Target, Ricin B lectin domain-containing protein from Streptomyces: MHLKRTLAVGASAFALSLFLAPASASALEAETGGGGTSPLLAQFVEGGGTADLAVQAAPAIGYIYNQSGKCLEIENSSKSNGARAQQWDCKGQGGSKWGMADAGGGTYYLVNAHSGKCLEIENSSTANGARAQQWDCKGQAGSKWKFYVVHGQSAKVVNAKSGKCLEIENSSKSNGARAQQWDCNGQLGAYWH

Starting binder: DKKLIEIIIHILFRMYWTYIIIKGEYKNNPDLTEEERKEFEKLIESFKEAYEILVKIYEKLQQ

Predicted starting complex, target first:
Amino acid sequence: MHLKRTLAVGASAFALSLFLAPASASALEAETGGGGTSPLLAQFVEGGGTADLAVQAAPAIGYIYNQSGKCLEIENSSKSNGARAQQWDCKGQGGSKWGMADAGGGTYYLVNAHSGKCLEIENSSTANGARAQQWDCKGQAGSKWKFYVVHGQSAKVVNAKSGKCLEIENSSKSNGARAQQWDCNGQLGAYWH
Amino acid sequence: DKKLIEIIIHILFRMYWTYIIIKGEYKNNPDLTEEERKEFEKLIESFKEAYEILVKIYEKLQQ
């Protein structure tokens, strides 16, 4: 019931986002060479979500830390479809930079700022152990995520199709440990901030 | 200015992450009293306003 009363600010941001999206297409393309923000803005427009904040007017790009203290990244900062997600020391590598875009229904895309691609579970699988990877943002079910606070300041990142947690396999603390989905059993490798 | 812009971009990400988490958890918490819900709605609105201010600062620095 309370969400209906927050639309005043959202309506302004929505109107601004719609006005800027088509006009900002050239700015998004121009930034691919210099800014590192263009893929995120393009993803926001193509995702079809309604912005509840003015995300499209300014980029929001950062790091996603595992409980291990390492960063979620795309291996080798690849720009290819199917490149695996993993954790690695946070050294500012391009593949470790992420943004979030509203995907509707309380779900979000996780967009790699280097590649412009979405974090997904391969083939939109619902199985434990299914690998996390990047793929073109086409609205596929396995690319939509929900966020739930755990004890402390960490969150679970839950695949909206499978209901399973994004995790680092075996709650490893090692560089290169793969990201995958697994039942949300309170494992530390599934806690992100 | 370029360094400041990058700092603002990272701050916006942290604010959006935090907003998503708080909004989702607050919305679905069955234990909040009517008074507590009112206070959290006020806090959420203040958070949205602060985010929009930082967006405006970003836009000015782009010029």

All structures and binding outcomes here were computed, not measured experimentally.

## Variant 1

Y19I, I20L and K23N changed the binder's first helix. Y19 had rested against target D52 and L53, I20 against target M100, Y108 and F147, and K23 had formed a salt bridge with D52. The predicted verdict was strongly destabilizing for binding, and the starting design was kept. No reliable pose emerged, so the cause remained unclear.

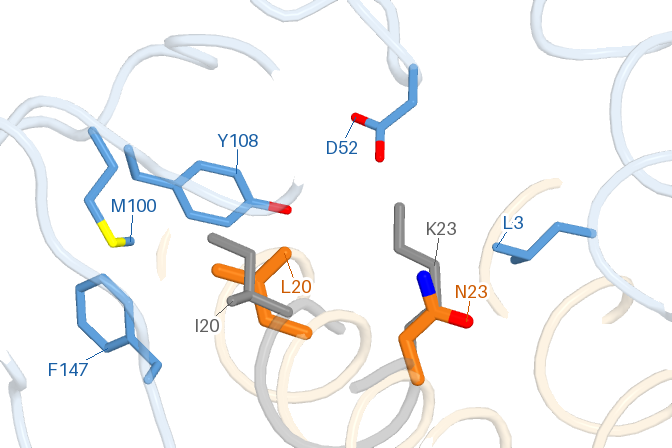
Binder I20L and K23N (old side chains gray, new orange) with target L3, D52, M100, Y108 and F147 (blue). Each close-up shows one of several predicted models, with close polar atoms joined by dashes; the discussion ignores those that don't recur across predictions.

## Variant 2

This variant combined W17K, E41V and Y58M. Binder W17 had sat among target I64, M100, F147, W192 and H193. On the binder's second helix, Y58 had touched target A58 and P59, while E41 had no regular partner. With these mutations, predicted binding weakened sharply, and they were dropped. The binder could not be placed with confidence, plausibly because a charged lysine suited the tryptophan's largely hydrophobic site poorly.

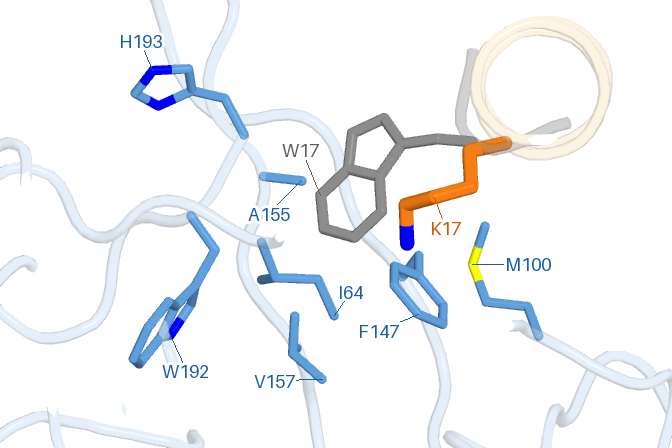
Binder W17K with target I64, M100, F147, W192 and H193.

## Variant 3

F13V came with E41D and E52L. Binder F13 had lain against target A60 through I64 and W98 through M100; neither glutamate had made a lasting contact. The variant's affinity was estimated to be far below that of the starting design, which stayed. Without a dependable pose, the likeliest inference was that valine could not fill the space left by the phenyl ring.

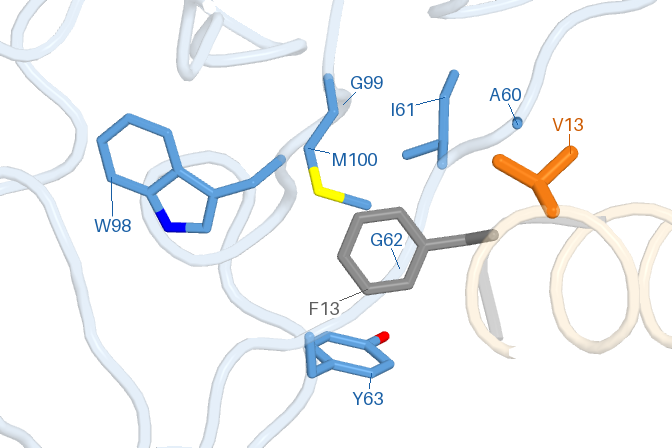
Binder F13V with target A60 through Y63 and W98 through M100.

## Variant 4

R14M and Y19M put methionines on the first helix. Binder R14 had hydrogen-bonded to the backbone of target Y63, and Y19 had touched target D52 and L53. After these mutations, affinity was expected to fall steeply, so neither was kept. No trustworthy complex resulted. Losing either the arginine's hydrogen bond or the tyrosine's ring may have contributed.

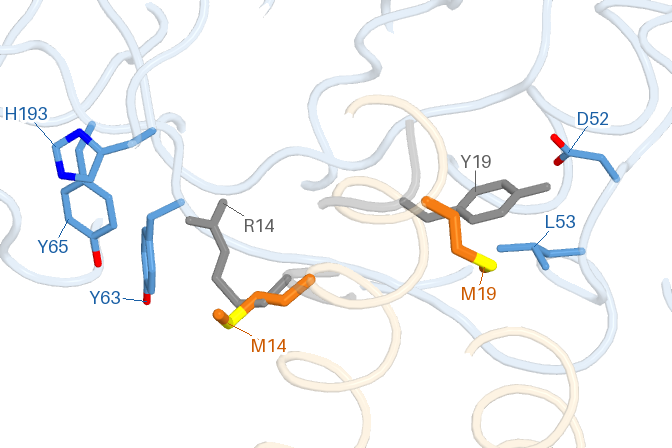
Binder R14M and Y19M with target D52, L53, Y63, Y65 and H193.

## Variant 5

Y19I and I20T shrank the binder side chains facing target D52 and L53, and target M100, Y108 and F147, respectively. The predicted consequence was weaker binding, and the starting design remained.

I19 lost steady contact, while T20 kept the isoleucine's neighbors. The pose shifted: binder N28 reached target Y148, but binder Y16 left target L53 and V55, and the K23 salt bridge broke. Isoleucine may have lacked the tyrosine's reach, and polar threonine probably matched its hydrophobic surroundings less well.

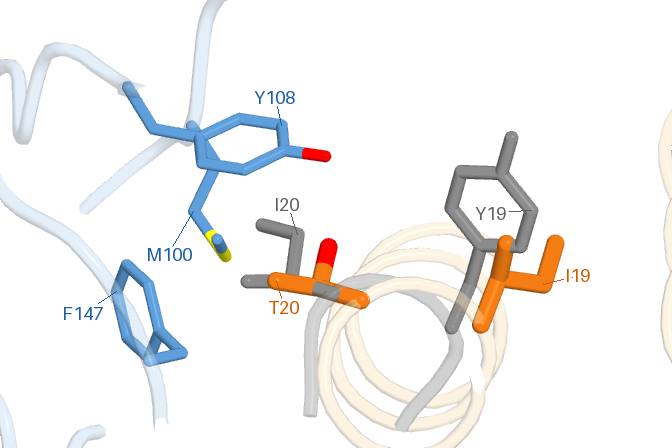
Binder I20T and Y19I with target M100, Y108 and F147.

## Variant 6

The mutations were I21M, K23S and R37N. Binder I21 had touched target V149 and A155, K23 had paired with target D52, and R37 had no consistent partner. The set was computed to be destabilizing for binding and was discarded.

M21 kept the old contacts and added target Q153 and S154, but S23 engaged nothing steadily. As the binder moved, its Y16 and Y19 lost target L53, and Y16 also lost V55. Those losses may have outweighed the methionine's extra reach.

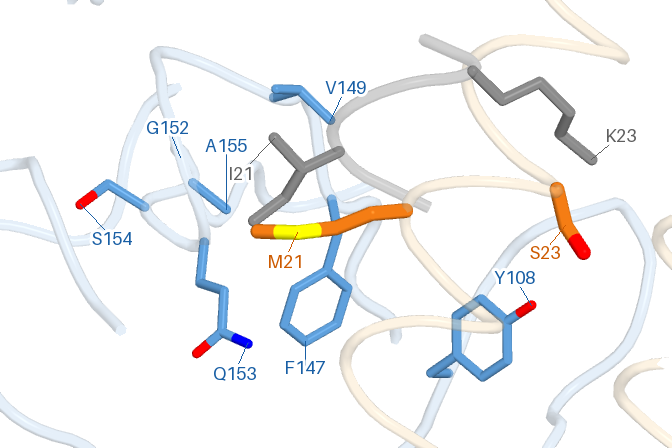
Binder I21M and K23S with target F147, V149, Q153, S154 and A155.

## Variant 7

Y16K was paired with E59N. Binder Y16 had contacted target L53, V55 and M100, while E59 had only grazed target A57. With this pair, modelled binding held roughly steady, and the starting design stayed the best design so far.

K16 lay against target M100 and hydrogen-bonded to its backbone; N59 had no stable contact. A shift in pose separated binder F13 from target I64, Y19 from target L53, and K23 from target D52. The new hydrogen bond possibly offset these losses.

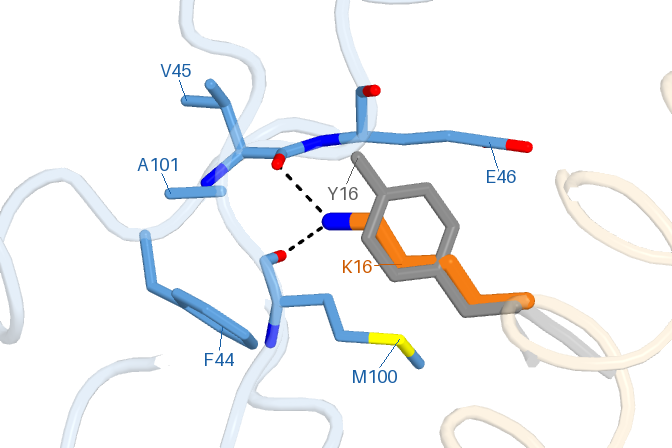
Binder Y16K with target F44, V45, E46, M100 and A101.

## Variant 8

G24T and F47Y changed one position on each binder helix, neither previously in steady contact with the target. The variant's affinity was estimated to be higher than that of the starting design, and it became the best design so far.

T24 hydrogen-bonded to the backbone of target F147 and touched Y148. Binder Y47 leaned on target F14 and hydrogen-bonded to its backbone. Each mutation added a hydroxyl, which probably gave an unused position an anchor, although their contributions could not be separated.

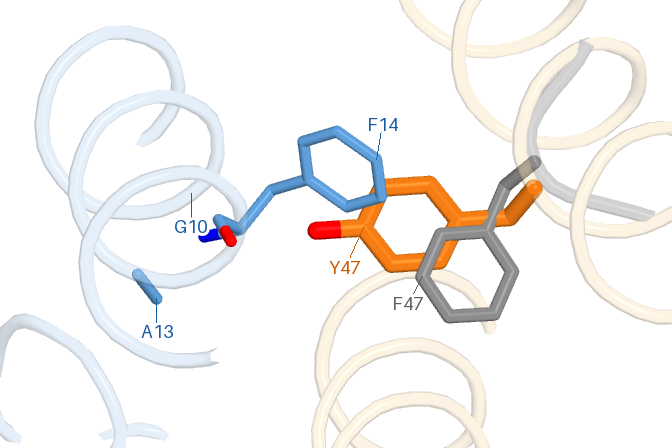
Binder F47Y with target G10, A13 and F14.

## Variant 9

Y19F and V55L were made on the updated design. There, binder Y19 had hydrogen-bonded to target D52 and touched both D52 and L53, while binder V55 had met target A58. Given these mutations, affinity was expected to decrease, so variant 8 was retained.

In an altered pose, F19 met target F44, and L55 met target L40 and P59. Binder I9 lost its backbone hydrogen bond to target I61, and binder F13 left target W98 and G99. The missing hydroxyl or the bulkier leucine may have favored this poorer seating.

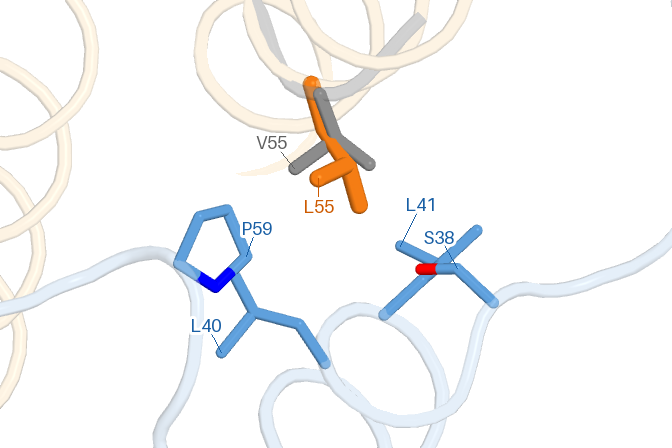
Binder V55L with target S38, L40, L41 and P59.

## Variant 10

This variant carried R14M, F40D and E59T. In the best design so far, binder R14 only brushed target S17, Y63, Y65, Q153 and H193, F40 lay against target L3 and L7, and E59 had no regular partner. The computed consequence was much weaker binding, and the set was rejected.

No convincing pose was found. Aspartate was probably a poor partner for the leucines, though R14M, shared with variant 4, could also have been responsible.

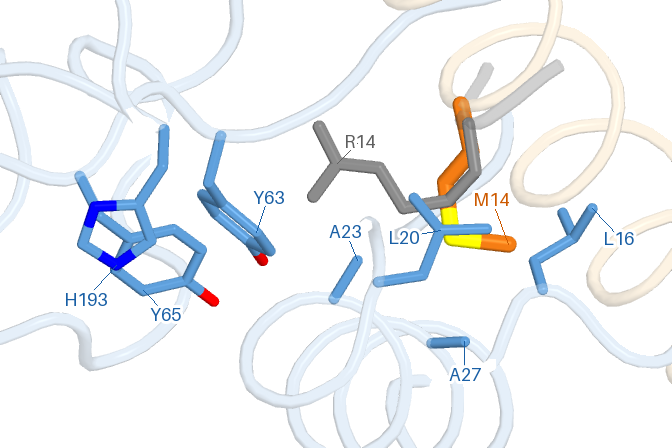
Binder R14M with target L16, L20, Y63, Y65 and H193.

## Variant 11

F13W, E36I and Y47V were tried together. Binder F13 had occupied the site lined by target A60 through I64 and W98 through M100, E36 had touched target L3, and Y47 had engaged target F14. The predicted verdict was severely destabilizing for binding, leaving variant 8 in place.

The binder's placement was uncertain. Tryptophan may have been too large for the site, and valine could not supply the tyrosine's hydrogen bond.

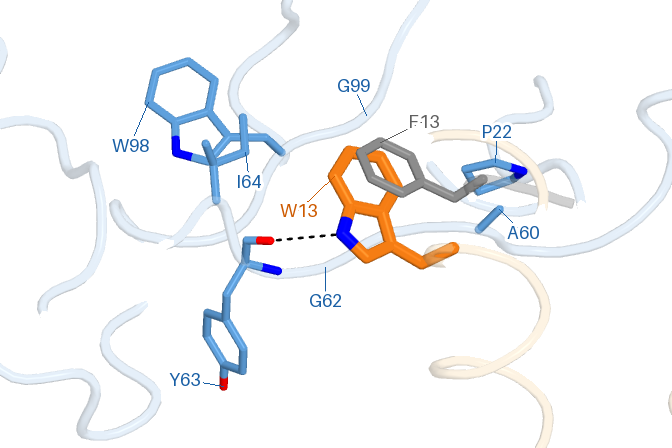
Binder F13W with target A60, G62, Y63, I64, W98 and G99.

## Variant 12

M15L, on the first helix, came with the charge reversals E52K and K56E on the second. Binder M15 had rested on target F14; the other two had no persistent contact. With these mutations, predicted binding improved, and all three joined the best design so far.

L15 still touched target F14, K52 only skimmed target V55, and E56 remained unengaged. Binder Y19 lost its hydrogen bond to target D52, and binder K48 left target L53. The contacts did not explain the gain.

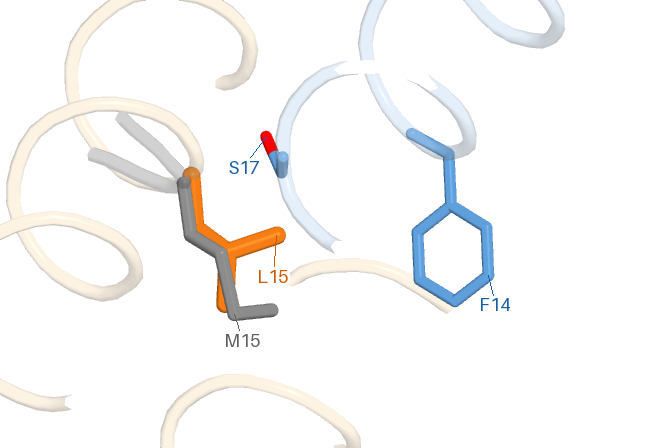
Binder M15L with target F14 and S17.

## Variant 13

T18G and Y51E replaced binder T18, which had touched target A13, and Y51, which had covered target T50, L53 and V55. Affinity was estimated to be lower than that of variant 12, which was kept.

G18 made no lasting contact. E51 retained target L53 and hydrogen-bonded to the backbone of A54, but lost T50 and V55. The new bond probably did not repay the lost packing, and glycine may also have loosened the helix.

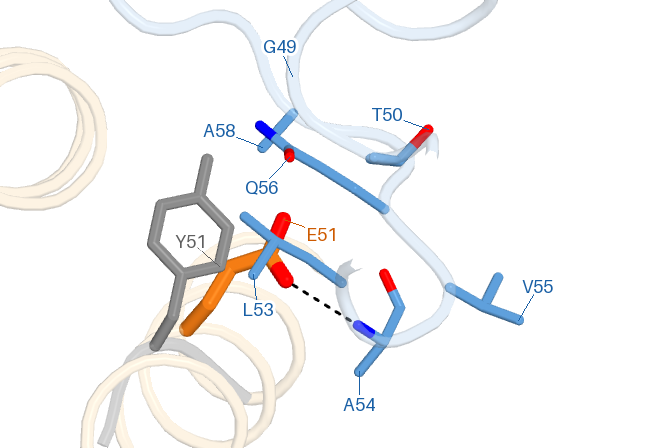
Binder Y51E with target T50, L53, A54 and V55.

## Variant 14

L12I and E36F changed the binder residues beside target A60 and L3, respectively. Following this pair, affinity was expected to drop greatly, and neither mutation was carried forward.

I12 still met target A60, but F36 found no steady partner. The binder shifted, losing the backbone hydrogen bond from its I9 to target I61 and the contacts of its F13 with target W98 and G99. As in variant 9, this displacement was a likely cause, though either mutation could have triggered it.

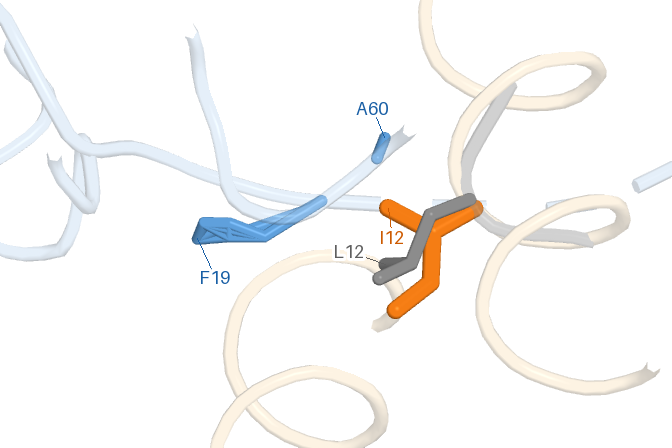
Binder L12I with target F19 and A60.

## Variant 15

E6F and W17F placed phenylalanines on the first helix. Binder E6 had touched target A25. W17 had nestled among target I64, M100, F147, W192 and H193, hydrogen-bonding to the backbone of Q153. The modelled result was far weaker binding, so variant 12 stood.

F6 spread across target A25, L28, E29 and T32. F17 kept target M100, F147 and H193 and gained A155, but lost I64, W192 and the hydrogen bond. A smaller ring without the indole NH probably explained much of the decline.

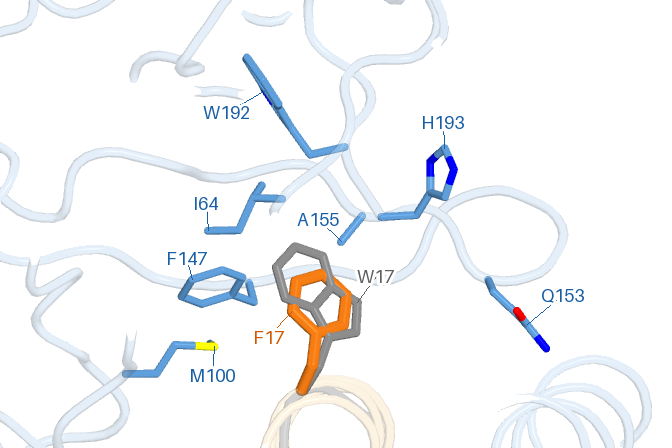
Binder W17F with target I64, M100, F147, Q153, W192 and H193.

## Variant 16

I11Y accompanied F13I. Binder I11 had made only glancing contact with target S17, whereas F13 had fitted against target A60 through G62, I64 and W98 through M100. The pair was predicted to be highly destabilizing for binding and was not adopted.

No reliable arrangement emerged. Branched isoleucine may have been a poor substitute for the flat ring, although the added bulk at binder position 11 could also have interfered.

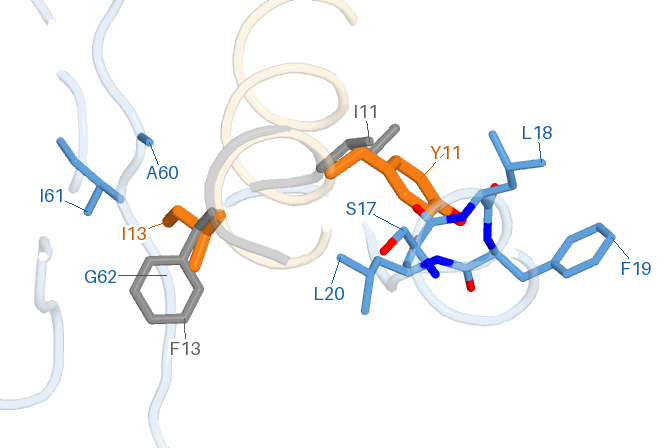
Binder F13I and I11Y with target S17 through L20 and A60 through G62.

## Final design

The overall best was variant 12: DKKLIEIIIHILFRLYWTYIIIKTEYKNNPDLTEEERKEFEKLIESYKEAYKILVEIYEKLQQ

It carried M15L, G24T, F47Y, E52K and K56E. Its interface was modelled with confidence, and its predicted binding was far better than that of the starting design.

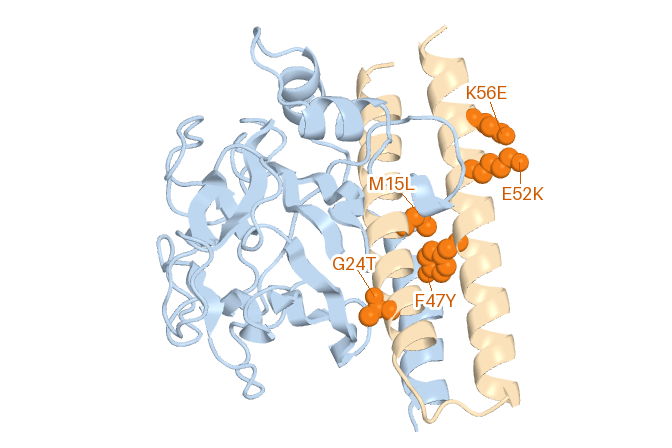
The final complex, with the target pale blue, the binder pale orange and side chains differing from the start as orange spheres.

## What the predictions favored

The predictions favored a hydrophobic face on the binder's first helix, centered on F13 and W17. Phenylalanine suited the site between target A60 through I64 and W98 through M100. Tryptophan offered both a broad ring for target I64, F147 and W192 and a hydrogen bond to Q153. Binder I9, L12, I20 and I21 supplied aliphatic packing around them, with I9 also bonding backbone to backbone with target I61.

Tyrosines at binder positions 19 and 51 were favored near target L53. Binder position 16 appeared more tolerant, and the salt bridge from binder K23 to target D52 was lost once with little net predicted cost. Gains came from hydroxyl-bearing T24 and Y47 together, both reaching target backbone, and from the combination of L15, K52 and E56.

The predictions disfavored variants that resized binder F13, replaced W17 or Y19, put methionine at 14 or glycine at 18, or introduced acidic residues at 40 or 51. Because every variant combined mutations, these single-position preferences remained inferences.